# Editing a minibinder against a Meloidogyne SH2 domain-containing protein

Our target was an SH2 domain-containing protein from Meloidogyne.

Target sequence: MERAEAELLLGAMPLGSHLLRRRPDRSLALSLKANEGVLHIKLEYRCDRWVLGEGPRFNSVVEMLKAYRRVELPVRGAEQIRLTILFRPGICREEVCYCSKF

Starting minibinder: SRAMELKEKLIEAVDNGDAEKFAEYVEEAKKDPVLLNAVRDLLMGYLLKKYPEAIVQIIYAELEFEDNPEESFEIVKSIMQ

Modelled complex:
């Protein structure tokens, strides 16, 4: 999934909606719906640990994602935002279903 | 160890296309949170070592492992094909 596609998908979603995508250089990025639009934040991998922005180190990306559901992101432009809805292939339609339950 | 046995059984279930057995083994692991965490970590570590290009899919399979084992199974099957 490319940056532009992530922006289209997340642009219509609530704050804190996010997805993981693989960049061309094989690194990971977190794309996130924030107040002023969609942010794209590279996941840094150093010394067998994962880091997002100015945050602490995590042993795995899943631990990182779970932690940021509970605490606000250490990222400029998202300081008051926690991760909420994870967009997943084949799961996006469930989110649309929730929106159309009325 | 029990965790390694369950990890090997989960891989076998995926190889056999047996989603029901996969979910059964996840439910068995859920009886003990320490066991569940160990089994999950062993499986995802195995997948990451063998299929490093599938890291996004592996992360999603891990997220679904405990509460949606049938979805986790489909993702793992997709990775291993």
């Amino acid at each position: 999934m490319e940056r532009a596609e992530a922006e289209l998908l997340l642009g219509a979603m609530p704050l804190g909606s996010h997805l993981l995508r693989r960049r061309p250089d094989r690194s990971l990025a977190l794309s996130l719906k924030a107040n002023e639009g969609v942010l794209h934040i590279k996941l840094e991998y150093r010394c067998d640990r994962w880091v997002l922005g100015e945050g602490p180190r995590f042993n795995s990306v899943v631990e990182m994602l779970k932690a940021y559901r509970r605490v606000e992101l250490p990222v400029r432009g998202a300081e008051q935002i926690r991760l909420t809805i994870l967009f997943r292939p084949g799961i996006c339609r469930e989110e649309v279903c929730y929106c159309s339950k009325f | 160890s029990r965790a390694m046995e369950l990890k090997e059984k989960l891989i076998e279930a995926v190889d056999n296309g047996d989603a029901e057995k996969f979910a059964e083994y996840v439910e068995e692991a859920k009886k003990d949170p320490v066991l569940l965490n160990a089994v999950r970590d062993l499986l995802m570590g195995y997948l990451l070592k063998k299929y490093p290009e599938a890291i996004v899919q592996i992360i999603y399979a891990e997220l679904e492992f405990e509460d949606n084992p049938e979805e986790s199974f489909e993702i793992v099957k997709s990775i291993m094909q």

All structures and binding effects here were computed, not measured in a laboratory.

## V56I+E64D

We began in binder helix 4, where V56 touched target L20 and R21, and E64 formed a salt bridge with target R88. Benchmarked against the starting design, our reference, this variant ranked far higher for predicted binding and became the new reference.

I56 also reached target L28, and D64 kept the bridge, although binder Y60 lost its hydrogen bond and packing with target L20. Isoleucine's extra carbon may have filled a hydrophobic gap, but the edits weren't tested separately.

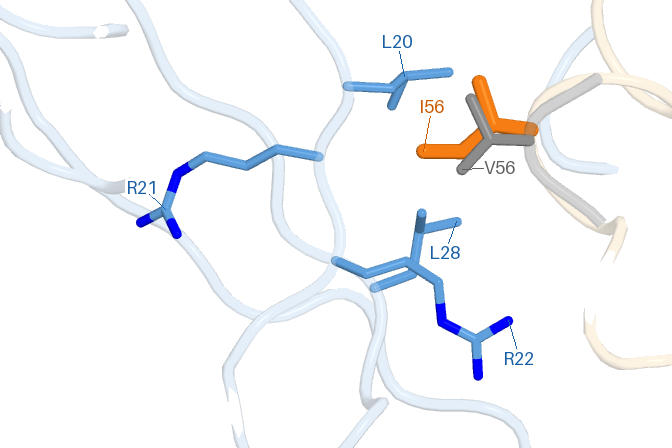
V56I with target L20, R21, R22 and L28; close-ups show the old side chain in gray, the new in orange and target residues in blue. In every panel, a dashed line is a polar contact in that particular model; some don't hold up in repeat predictions, and the text doesn't count them.

## E53K+I55M

The binder's loop residue E53 made a backbone hydrogen bond to target R22, while I55 rested against target R22, L28 and W50. Here's the takeaway: predicted binding deteriorated sharply.

The variant couldn't be placed reliably. Lysine may have been repelled by R22, or flexible methionine may have fitted poorly.

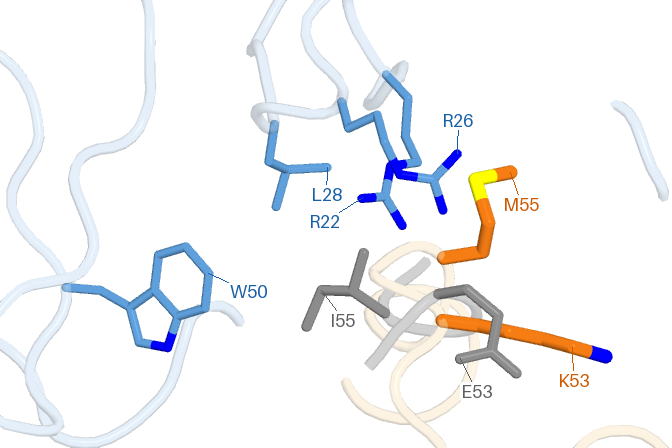
E53K+I55M laid onto the reference pose, with target R22, R26, L28 and W50.

## L48V+I55W

Binder L48, in helix 3, had no lasting contact; I55 met target R22, L28 and W50. The binder with these edits was predicted to underperform the reference by a wide margin.

V48 stayed unengaged, W55 kept only L28, and binder E53 lost its hydrogen bond. Tryptophan was probably too bulky, and binder Y60's restored contacts with target L20 didn't compensate.

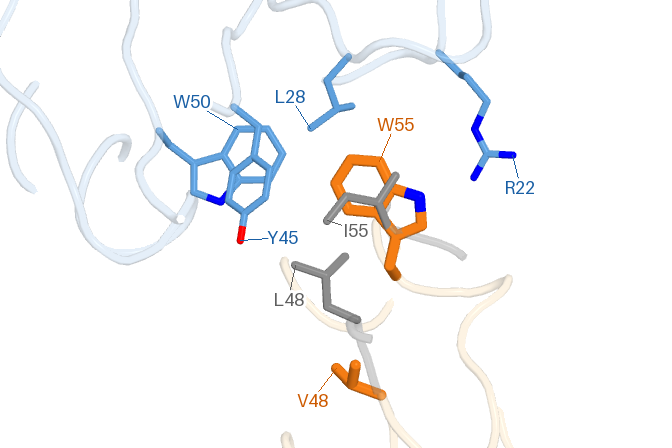
L48V+I55W with target R22, L28, Y45 and W50.

## E71R

Binder E71, in helix 5, made no consistent target contact. In the prediction, the E71R variant engaged the target about as strongly as the reference, which we kept.

R71 came near the like-charged target R88, and binder E53's hydrogen bond disappeared. Neither apparently cost much.

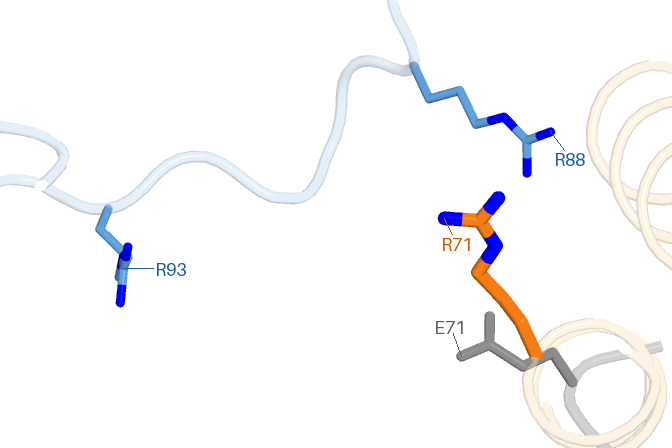
E71R with target R88 and R93.

## I55V+E62I

Binder I55 lay against target R22, L28 and W50, while E62 hydrogen-bonded to target S60 and touched V62. Against the reference, this variant ranked far lower for predicted binding.

V55 only grazed L28 and W50, and I62 kept V62 but couldn't hydrogen-bond to S60. The binder shifted, gaining contacts through helix 3 and losing others. A smaller hydrophobic anchor and a missing polar contact could both have hurt.

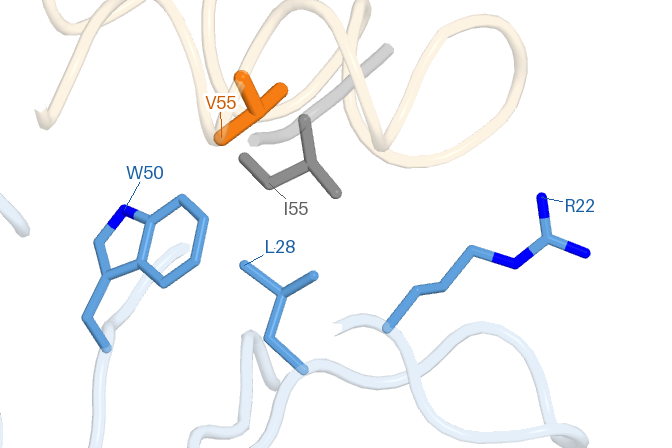
I55V with target R22, L28 and W50.

## Y60E+D64Q

Both binder residues met target R88, Y60 by packing and D64 through its salt bridge. The takeaway here was a large drop in predicted binding.

E60 found no stable partner, and Q64 just brushed R88. Moving the negative charge evidently didn't replace the original arrangement of a ring against the arginine and an acid pairing with it.

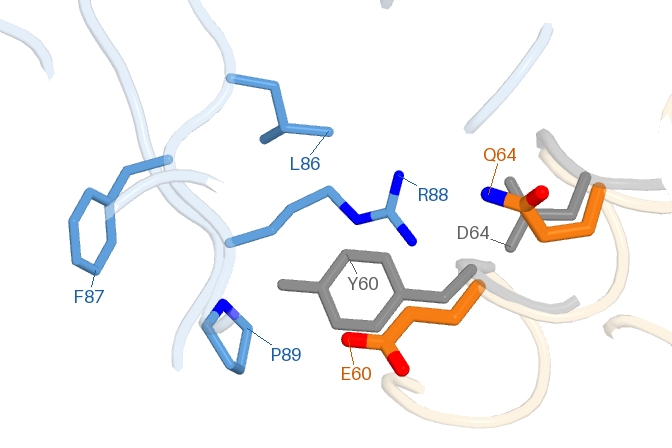
Y60E+D64Q with target L86, F87, R88 and P89.

## L63M

Binder L63, in helix 4, touched target V62 and F102. The binder with L63M was predicted to outbind the reference, and we carried it forward.

M63 kept those neighbors and added target L86. This edit came alone, so it earns the credit; the longer, flexible side chain probably reached further across the hydrophobic patch.

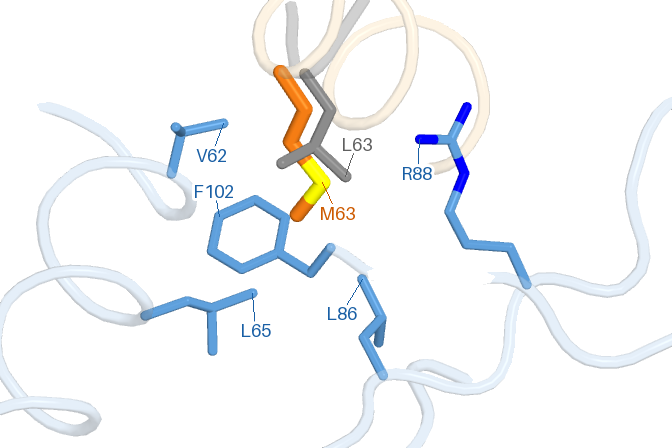
L63M with target V62, L65, L86, R88 and F102.

## D41E+Y60L

Binder D41, in helix 3, had no regular partner, and Y60 leaned on target R88. This variant was predicted to engage the target far less strongly than the reference did.

E41 remained unengaged, L60 met target L86 instead of R88, and binder E62 lost its hydrogen bond to target S60. Losing the ring is the likelier cause, since leucine offers arginine no aromatic face.

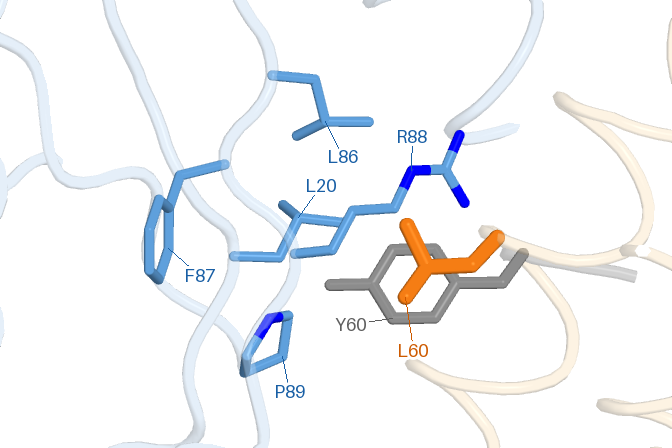
Y60L with target L20, L86, F87, R88 and P89.

## D64Q+S78W

Binder D64 paired with target R88, while S78, in helix 5, had no persistent contact. Benchmarked against the reference, the variant ranked much lower for predicted binding.

Neutral Q64 again only skimmed R88. W78 reached target C97 and K101, and the binder shifted. The new contacts apparently couldn't replace the salt bridge, though tryptophan itself may have disturbed the fit.

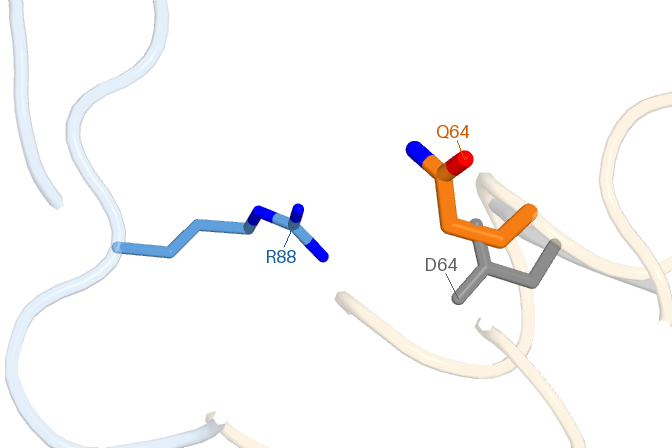
D64Q with target R88.

## I56M+E62D

Binder I56 touched target L20, R21 and L28. E62 hydrogen-bonded to target S60 and touched V62, close to the target's negatively charged E63. Here's the takeaway: modelled binding deteriorated greatly.

The binder moved, leaving M56 with only L20 and D62 with only V62. Methionine may have lacked the right branched shape, and aspartate the reach to S60.

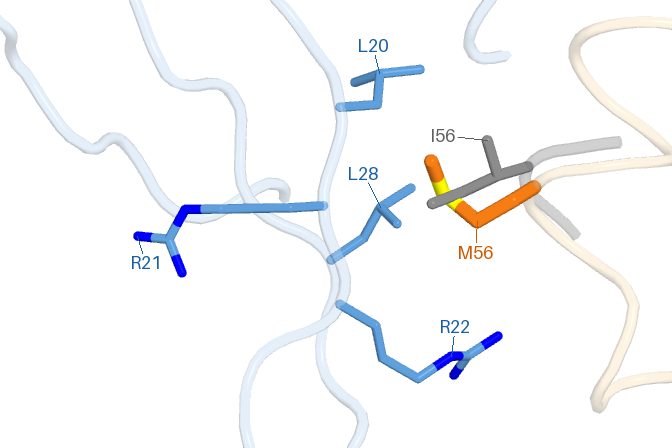
I56M with target L20, R21, R22 and L28.

## E53Y+I59L

Binder E53 now only grazed target R22, while I59, in helix 4, sat against target L20 and V61. The binder with both edits fell far short of the reference in predicted binding.

No dependable pose emerged, so contacts couldn't tell us whether the ring in the loop or leucine's different branching was responsible.

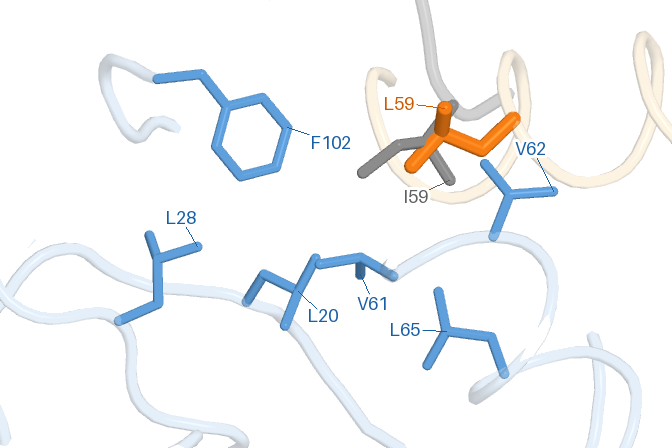
I59L with target L20, L28, V61, V62, L65 and F102.

## E53F

Next came a lone edit at binder E53, with its light touch on target R22. The variant was predicted to engage the target much less strongly than the reference did.

Again the placement was uncertain. With lysine, tyrosine and phenylalanine all appearing in poorer variants, the negative charge near R22 may have mattered more than the faint contact suggested.

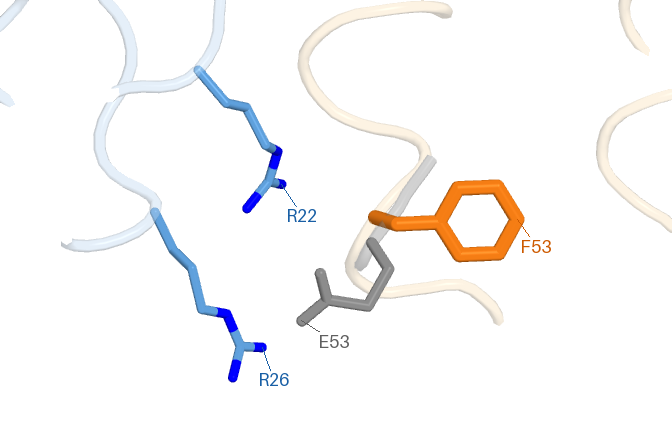
E53F laid onto the reference pose, with target R22 and R26.

## E20K+I59T

Binder E20, in helix 2, had no sustained contact, and I59 touched target L20 and V61. This variant ranked higher than the reference for predicted binding and replaced it.

K20 stayed unengaged, and T59 kept the same neighbors. Binder L48 gained target Y45, and I55 gained target V61. Threonine, smaller but still beta-branched, may have let the helix settle, though we can't exclude a longer-range effect of the charge reversal.

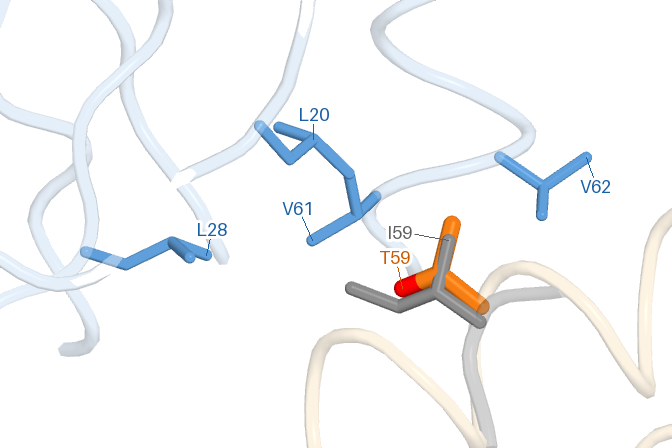
I59T with target L20, L28, V61 and V62.

## L48Q+P52S

Binder L48 now rested on target Y45, and P52, in the loop, made a backbone hydrogen bond to target R22. The takeaway was a steep fall in predicted binding.

The variant had no trustworthy pose. Glutamine may have weakened the hydrophobic contact, or losing proline may have loosened the loop.

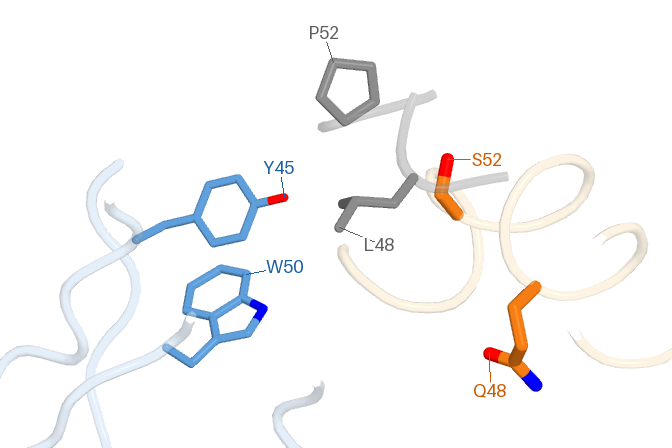
L48Q+P52S laid onto the reference pose, with target Y45 and W50.

## I55V+Y60V

Binder I55 touched target L28, W50 and V61, and Y60 lay against target R88. With two valines, the binder was predicted to underperform the reference badly.

V55 lost V61, V60 traded R88 for target P89, and binder M63 lost target F102. Binder Q57 and I75 picked up target I91, but that probably couldn't offset shrinking two central side chains.

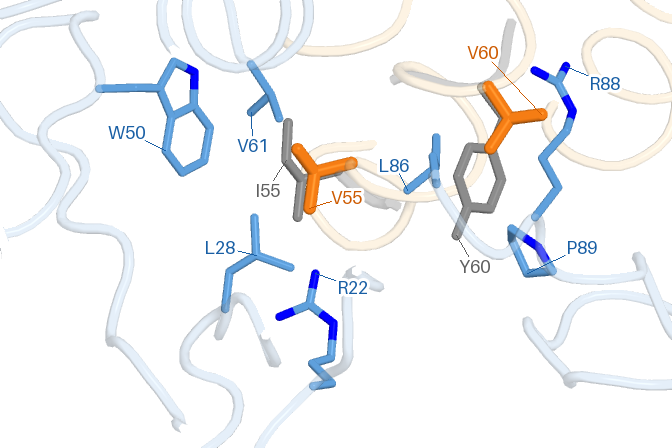
I55V+Y60V with target R22, L28, W50, V61, L86, R88 and P89.

## I55N+M63L

Binder I55 met target L28, W50 and V61, while M63 met target V62, L86 and F102. In the prediction, this variant engaged the target far less strongly than the reference did.

Its position couldn't be modelled reliably. Asparagine put a polar group in a hydrophobic site, and leucine undid an earlier gain, so both plausibly contributed.

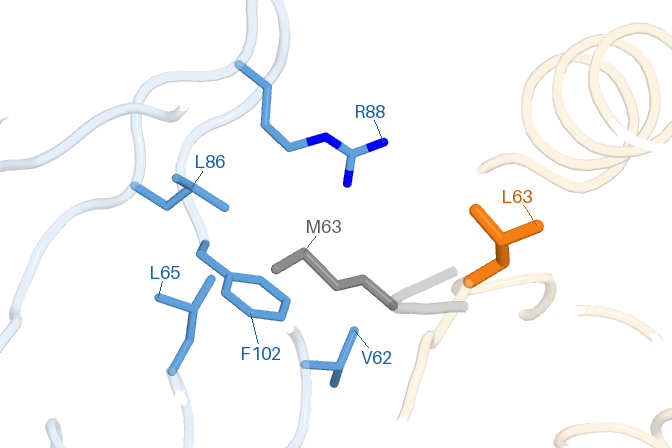
M63L laid onto the reference pose, with target V62, L65, L86, R88 and F102.

## The design and its target

The best design carried E20K+V56I+I59T+L63M+E64D. It ranked far above the start for predicted binding, with a confidently modelled interface.

Final sequence: SRAMELKEKLIEAVDNGDAKKFAEYVEEAKKDPVLLNAVRDLLMGYLLKKYPEAIIQITYAEMDFEDNPEESFEIVKSIMQ

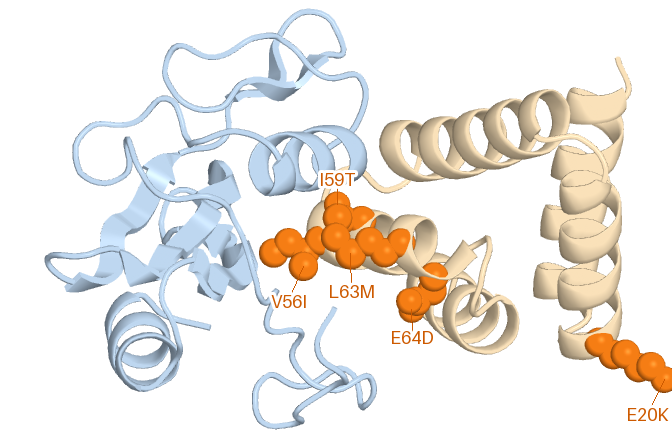
The whole final complex, with the target pale blue, the binder pale orange and side chains that differ from the start as orange spheres.

So what did this target want? The predictions favored an interface carried by binder helix 4, with isoleucine at 55 against target L28, W50 and V61, and at 56 against target L20, R21 and L28. Threonine suited position 59, beside target L20 and V61, and methionine at 63 spanned target V62, L86 and F102.

Around that core, they favored tyrosine at 60 and an acid at 64 for target R88, and glutamate at 62 to reach target S60. Binder P52 and E53 made backbone hydrogen bonds to target R22, and L48 covered target Y45.

The predictions argued against changing the size or polarity of binder I55, putting aromatic or positive residues at 53, removing the ring at 60 or neutralizing 64. Most of that evidence came from paired edits; only the gain from L63M and the loss from E53F were isolated. Above all, the predictions favored keeping this core intact over gaining contacts at its edges.